Nanobody replacements against a SWIM-type domain

A lysine on one strand of the target stands out: the starting nanobody meets it with aromatic rings and an oppositely charged aspartate. The target is a SWIM-type domain-containing protein from Lophotrochozoa, possibly just one domain of it. Every structure and outcome here is computed rather than measured.

Target sequence: MEDICEKLLKEVERSYGETGKLSDDLLSALNCLFHGTLLSALELVDKSSVTKMTSPSGRTVFQVIGASGAPYLCLANLNYCSCPAYNFSVLKKEEHLMCKHVLAMRLSQAMNRCKKLDVTNEEITSMILSLD

Starting nanobody: QVKLEESGGGLVQAGGSLRLSCAASGSTFSSYTMGWFRQAPGKEREFVADIQRGNSNTYYADSVKGRFTIYRDNYKNTVYLQMNSLKPEDTAVYYCNAHNPVALRRYWGQGTQVTVSS

Folding the sequences together gives this model.
Amino acid sequence: MEDICEKLLKEVERSYGETGKLSDDLLSALNCLFHGTLLSALELVDKSSVTKMTSPSGRTVFQVIGASGAPYLCLANLNYCSCPAYNFSVLKKEEHLMCKHVLAMRLSQAMNRCKKLDVTNEEITSMILSLD
Amino acid sequence: QVKLEESGGGLVQAGGSLRLSCAASGSTFSSYTMGWFRQAPGKEREFVADIQRGNSNTYYADSVKGRFTIYRDNYKNTVYLQMNSLKPEDTAVYYCNAHNPVALRRYWGQGTQVTVSS
Repeated sequence: MEDICEKLLKEVERSYGETGKLSDDLLSALNCLFHGTLLSALELVDKSSVTKMTSPSGRTVFQVIGASGAPYLCLANLNYCSCPAYNFSVLKKEEHLMCKHVLAMRLSQAMNRCKKLDVTNEEITSMILSLD
Repeated sequence: QVKLEESGGGLVQAGGSLRLSCAASGSTFSSYTMGWFRQAPGKEREFVADIQRGNSNTYYADSVKGRFTIYRDNYKNTVYLQMNSLKPEDTAVYYCNAHNPVALRRYWGQGTQVTVSS
């Protein structure tokens, strides 16, 4: 399942990079995997809700602004989000592959739609520690 | 605490221009990403533009790209929104926003009305 998800997200990156569009075939494949989570994530991408924060050490953390305006942190290369839906629907119920914020992060990266912000090494360490 | 005070709103004819200003007080201005959001009657507040702290990268909603320009003056603790080629659909209350993405804190101004007549 995760291998299919990773392959599909890589195909989004290649295809979108060449055409500037999500093809109907890609949208159908994404919908088969993510269903209603896909629509919610695409709304966040369209609203420019995802910021990639990078420190000089190369460490990266993502901020995703949810529909309510609340900010959440998502970790690169991990299926993790600080939102309540991650804890409930992903971890406890295991009903979803990822929450809408993580999917929005992944799609924004693939579609080159992330805002970019430089942070200090101290700041990124502080943000990661706040997730304990 | 950050306090934000918007100014520069008003009535303008379609095709016209306005410049909004937002003065910040009470905290270190340079540590914030500064932005503008707007809300038309009966609609959700929507992102218009922001300018990142530090690197001063700018981002715009698709609906305003090419017409609006955001810029900041860290010495005056002020962010500006230059709005050109205004359309009636730009009519809204415009809100200044200060956001520290590291501390996950957001502050809002009281809003300034922009009305674009046909």

Residues are numbered sequentially along each chain, not by an antibody scheme. Replacements are always in the binder, and each candidate is built from and compared with the incumbent, the best design so far.

1. Problem: Should I expect R53K, in CDR2, to leave binding intact or change it? Solution: Change it, much for the worse, by prediction. Binder R53 forms a salt bridge with E123 on a target helix, whereas the candidate cannot be docked reliably. Lysine keeps the charge, so arginine's reach or broader hydrogen-bonding tip may matter.

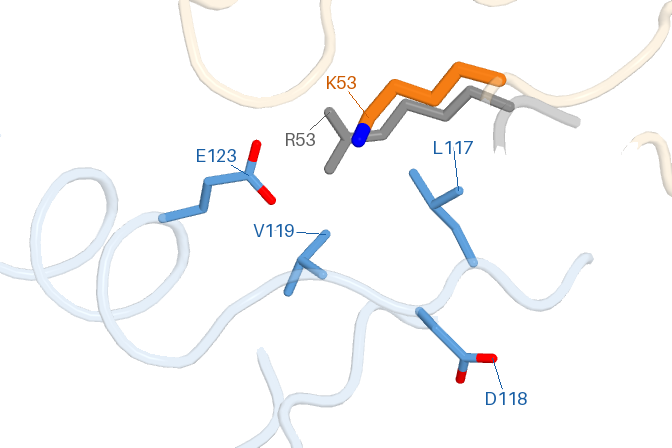
R53K near target L117, D118, V119 and E123, with the old side chain gray, the new one orange and target residues blue. Dashes in these pictures mark polar contacts in a single prediction; some don't hold up in repeat predictions, and the text doesn't count them.

2. Problem: Could N57D in CDR2, with P101L in CDR3, weaken the interaction? Solution: Yes, predicted binding falls sharply. Binder N57 only grazes target K116, and P101 rests against target L117. The candidate has no trustworthy placement, so neither the added charge nor the loss of proline's rigidity can be singled out.

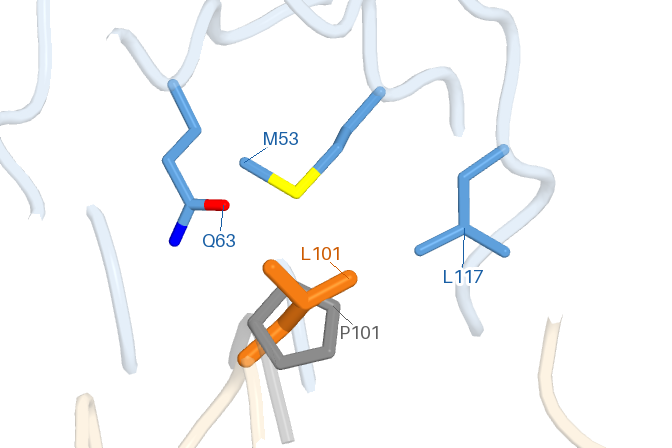
P101L near target M53, Q63 and L117.

3. Problem: Should D50S in CDR2, with L104R in CDR3, be considered a gain-of-binding variant? Solution: No, a large loss is predicted. Binder D50 pairs with the charge of target K115, while L104 lies against target Q63, P71 and L73. Removing that acid or placing a charge on this largely nonpolar patch could each hurt, but the candidate's position is too uncertain to tell.

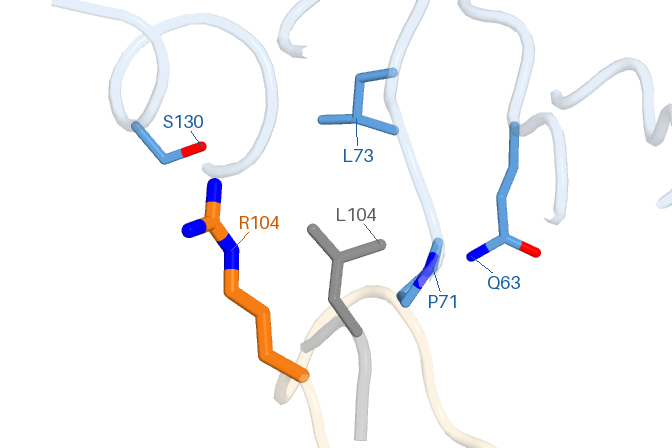
L104R laid onto the earlier design's pose, near target Q63, P71 and L73.

4. Problem: Should I expect H99N with P101F, both in CDR3, to change binding? Solution: Yes, for the better, by prediction. Binder N99 keeps histidine's hydrogen bond to target Q63. Where proline reaches target L117, F101 also covers T51, M53 and Q63, and binder R53 now touches L117 too. A broad ring plausibly suits these strands, though this candidate cannot divide the credit. Both replacements enter the incumbent.

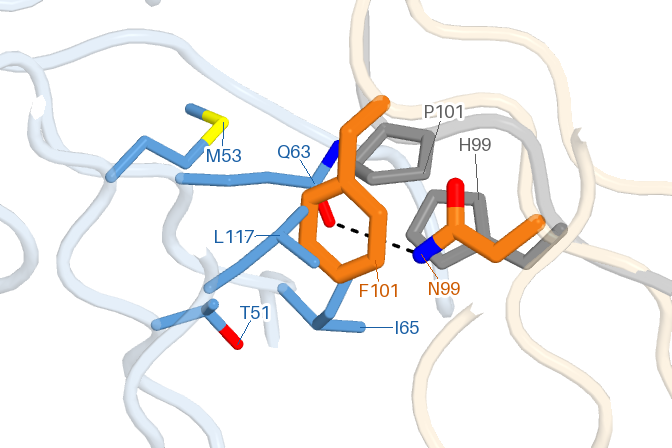
P101F and H99N near target T51, M53, Q63, I65 and L117.

5. Problem: Could Y59E, in CDR2, weaken the interaction? Solution: Yes, it likely weakens it greatly. Binder Y59 lies along target K115 and hydrogen-bonds to the backbone of K116. With glutamate, no dependable complex emerges. An acid might seem to suit these lysines, but it apparently cannot stand in for the ring and hydroxyl.

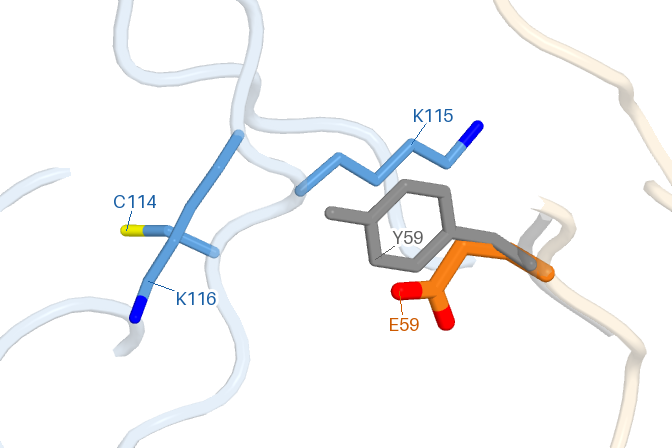
Y59E near target C114, K115 and K116.

6. Problem: Is R106I, in CDR3, a gain-of-binding variant? Solution: Yes, it is predicted to gain binding. Arginine touches target I65 and hydrogen-bonds to the G69 backbone; isoleucine gives up that bond and nestles against I65 and P71, which probably favor a nonpolar partner. Elsewhere, binder Q52 gains a hydrogen bond to the target's K116 backbone and L104 reaches target Y72, although R53 leaves L117 and binder E44 nears the like-charged target E43. The incumbent now includes I106.

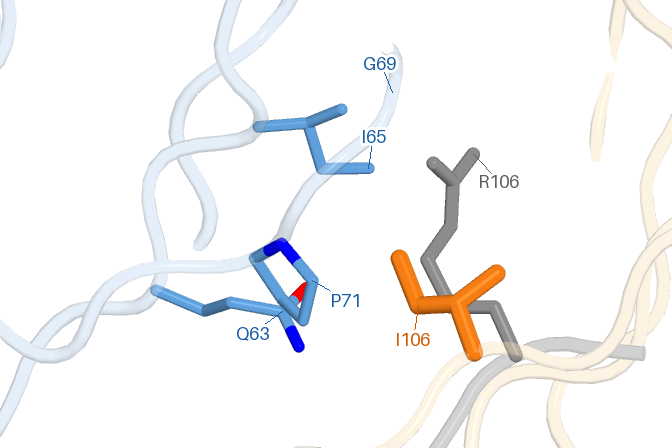
R106I near target Q63, I65, G69 and P71.

7. Problem: Should I expect F101P, restoring the original CDR3 proline, to leave binding intact? Solution: No, modelled binding worsens. Proline touches target M53 and L117 but misses T51 and Q63, and the binder's framework W108 loses contact with target G69. This isolates the phenylalanine's contribution, which probably comes from its wider coverage.

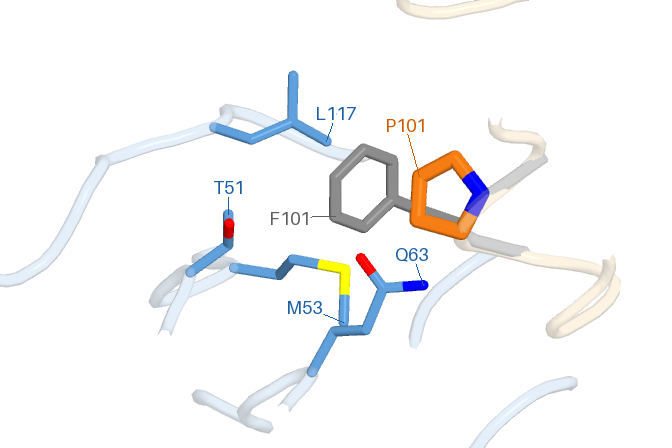
F101P near target T51, M53, Q63 and L117.

8. Problem: Could Y59N, in CDR2, weaken the interaction? Solution: Yes, it likely does. Asparagine still touches target K115, but tyrosine's hydrogen bond to the K116 backbone is gone. The shorter side chain presumably cannot span the distance.

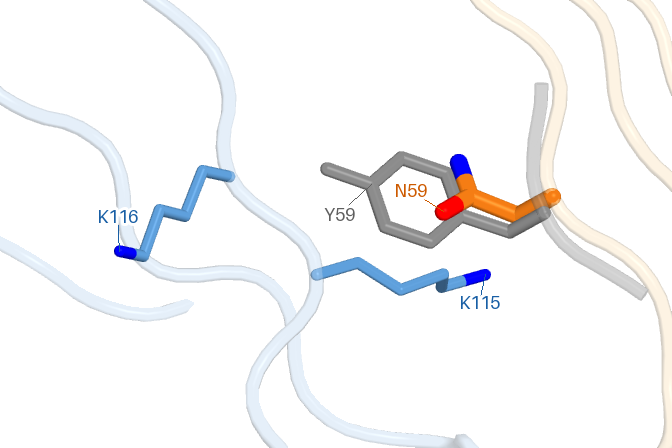
Y59N near target K115 and K116.

9. Problem: Should L104W, in CDR3, count as a gain-of-binding variant? Solution: No, it is predicted to lose binding. Tryptophan keeps leucine's contacts with target P71, Y72 and L73 and adds M53 and Q63, yet binder W108 comes away from target G69. The bulky ring may displace its surroundings, so touching more of the target need not help.

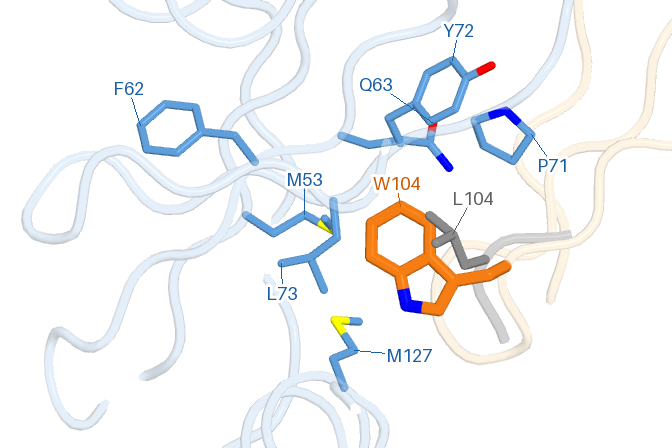
L104W near target M53, Q63, P71, Y72 and L73.

10. Problem: Should I expect F101L, in CDR3, to change binding? Solution: Yes, for the worse, by prediction. Leucine meets the same target residues, T51, M53, Q63 and L117, so those contacts alone do not explain the drop. However, binder Q52 loses its bond to the target's K116 backbone, and W108 leaves G69. The flat ring may seat the binder better.

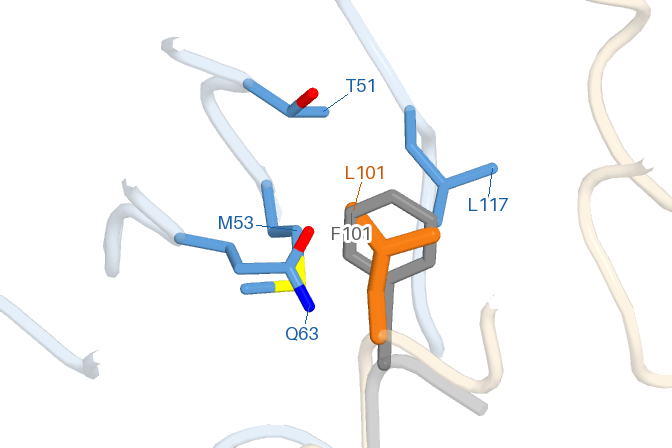
F101L near target T51, M53, Q63 and L117.

11. Problem: Could N99Q with F101L, both in CDR3, weaken the interaction? Solution: Yes, a large drop is predicted. Binder Q99 loses the hydrogen bond to target Q63 and merely brushes it and I65. L101 keeps only target M53 and L117, and binder L104 loses Y72. Since F101L alone costs less, the longer amide probably adds to the harm.

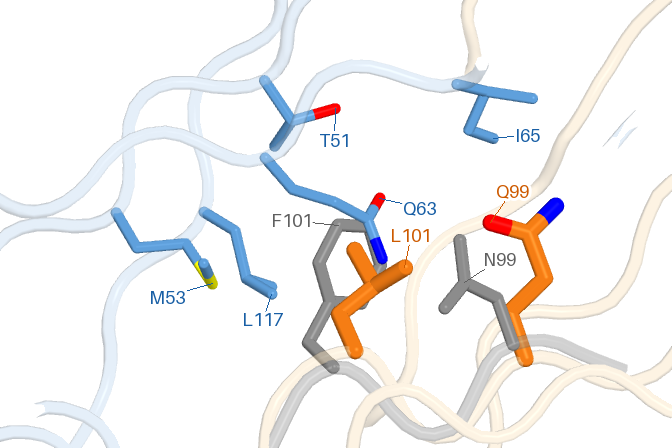
F101L and N99Q near target T51, M53, Q63, I65 and L117.

12. Problem: Is Y59E, in CDR2, a gain-of-binding variant now that the incumbent carries I106? Solution: No, predicted binding declines. This time the complex can be modelled: glutamate touches target K115 but forms no salt bridge, and the bond to the K116 backbone disappears. As with asparagine, tyrosine's reach seems to be what is missing.

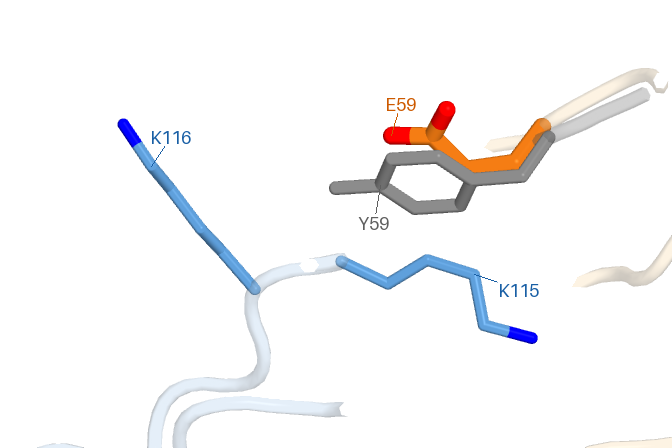
Y59E near target K115 and K116.

13. Problem: Should I expect N99G, in CDR3, to leave binding intact? Solution: No, computed binding becomes far worse, and the candidate finds no convincing position. Glycine has no side chain to replace asparagine's hydrogen bond to target Q63, and it may also loosen the loop.

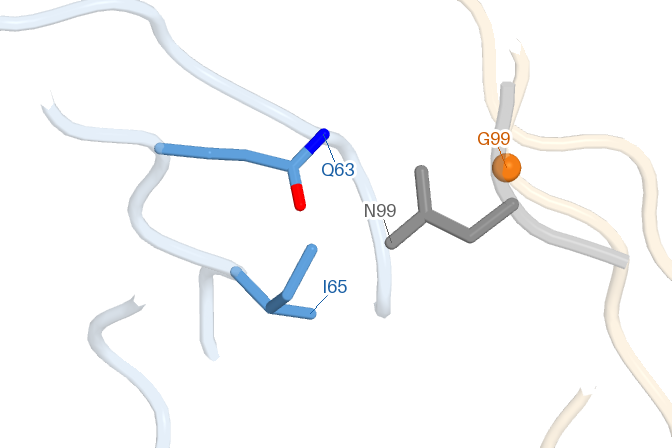
N99G near target Q63 and I65.

14. Problem: Could N99V, in CDR3, weaken the interaction? Solution: Yes, it likely weakens it severely, and again the binder's placement is unresolved. Valine is near asparagine in size but cannot hydrogen-bond to target Q63 through its side chain, which suggests that filling the space is not enough.

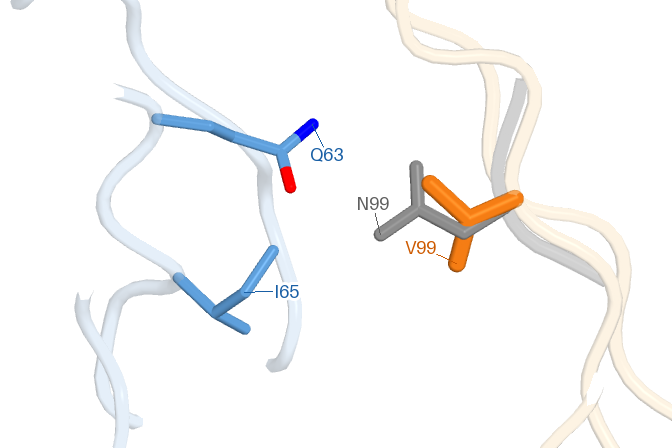
N99V near target Q63 and I65.

15. Problem: Should N99L with F101Y, both in CDR3, be considered a gain-of-binding variant? Solution: No, the predicted loss is large. Binder L99 touches target Q63 without bonding to it. Y101 keeps phenylalanine's contacts and adds a hydrogen bond to target T51, while binder I106 and W108 lose target I65 and G69, respectively. Losing the Q63 bond fits the other results at position 99, but tyrosine's own effect remains unknown.

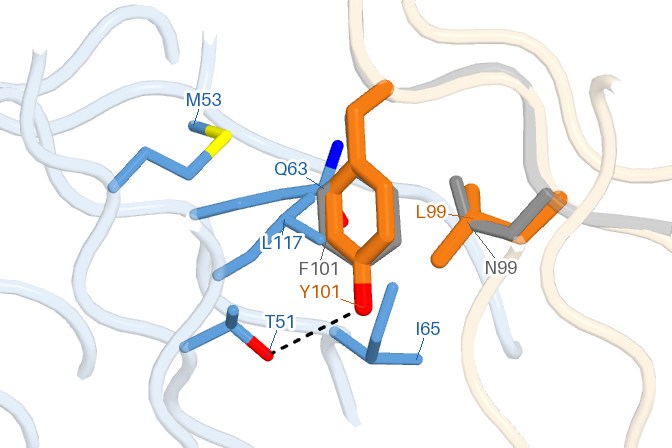
F101Y and N99L near target T51, M53, Q63, I65 and L117.

16. Problem: Should I expect I106H, in CDR3, to change binding? Solution: Yes, much for the worse, by prediction. Histidine abandons target I65 and P71 to touch G69 and hydrogen-bond to its backbone. Binder Q52 loses its bond to target K116 and L104 loses Y72, though binder E44 does move away from target E43. As with arginine, bonding to G69 seems a poor trade for nonpolar packing.

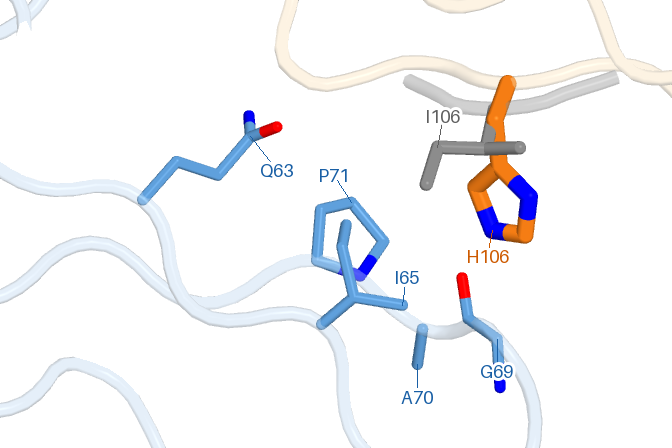
I106H near target Q63, I65, G69 and P71.

17. Problem: Could L104N, in CDR3, weaken the interaction? Solution: Unlikely; it is predicted to strengthen it. Asparagine gives up leucine's contact with target Y72, stays against P71 and L73, and adds hydrogen bonds to Q63 and the P71 backbone. A compact amide apparently satisfies polar groups here that neither leucine nor tryptophan bonds to. This candidate becomes the incumbent.

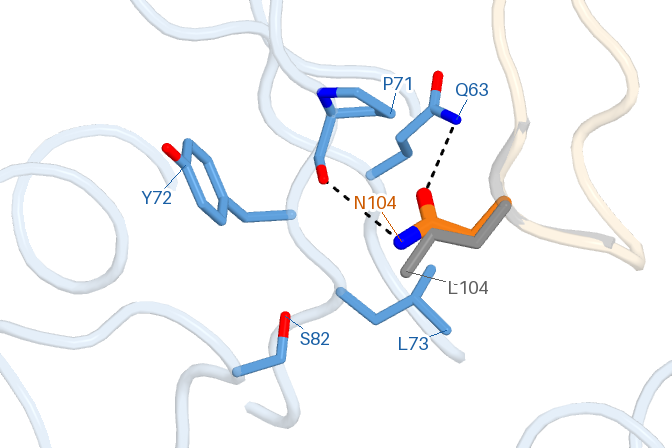
L104N near target Q63, P71, Y72 and L73.

The best design overall carries H99N, P101F, L104N and R106I. Its predicted binding is far better than the starting nanobody's, and its interface is modelled with confidence.

Final nanobody: QVKLEESGGGLVQAGGSLRLSCAASGSTFSSYTMGWFRQAPGKEREFVADIQRGNSNTYYADSVKGRFTIYRDNYKNTVYLQMNSLKPEDTAVYYCNANNFVANRIYWGQGTQVTVSS

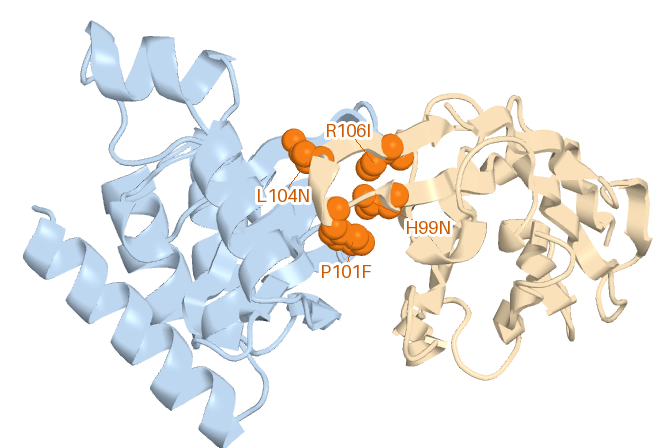
The whole final complex, with the target pale blue, the binder pale orange and the side chains that differ from the start as orange spheres.

The predictions favor a CDR3 that mixes compact polar and nonpolar side chains. Target Q63 wants hydrogen-bond partners, supplied by asparagines at binder positions 99 and 104, the latter also bonding to the target's P71 backbone. Phenylalanine at binder 101 suits the surface formed by target T51, M53 and L117, and isoleucine at 106 suits target I65 and P71.

In CDR2, they favor keeping binder Y59 against target K115 and the K116 backbone, and R53 opposite target E123. Binder D50 retains its salt bridge to K115, though its value is never tested alone.

The predictions discourage lysine at binder 53, shorter polar side chains at 59, glycine, nonpolar residues or a longer amide at 99, proline or leucine at 101, tryptophan at 104, and arginine or histidine at 106.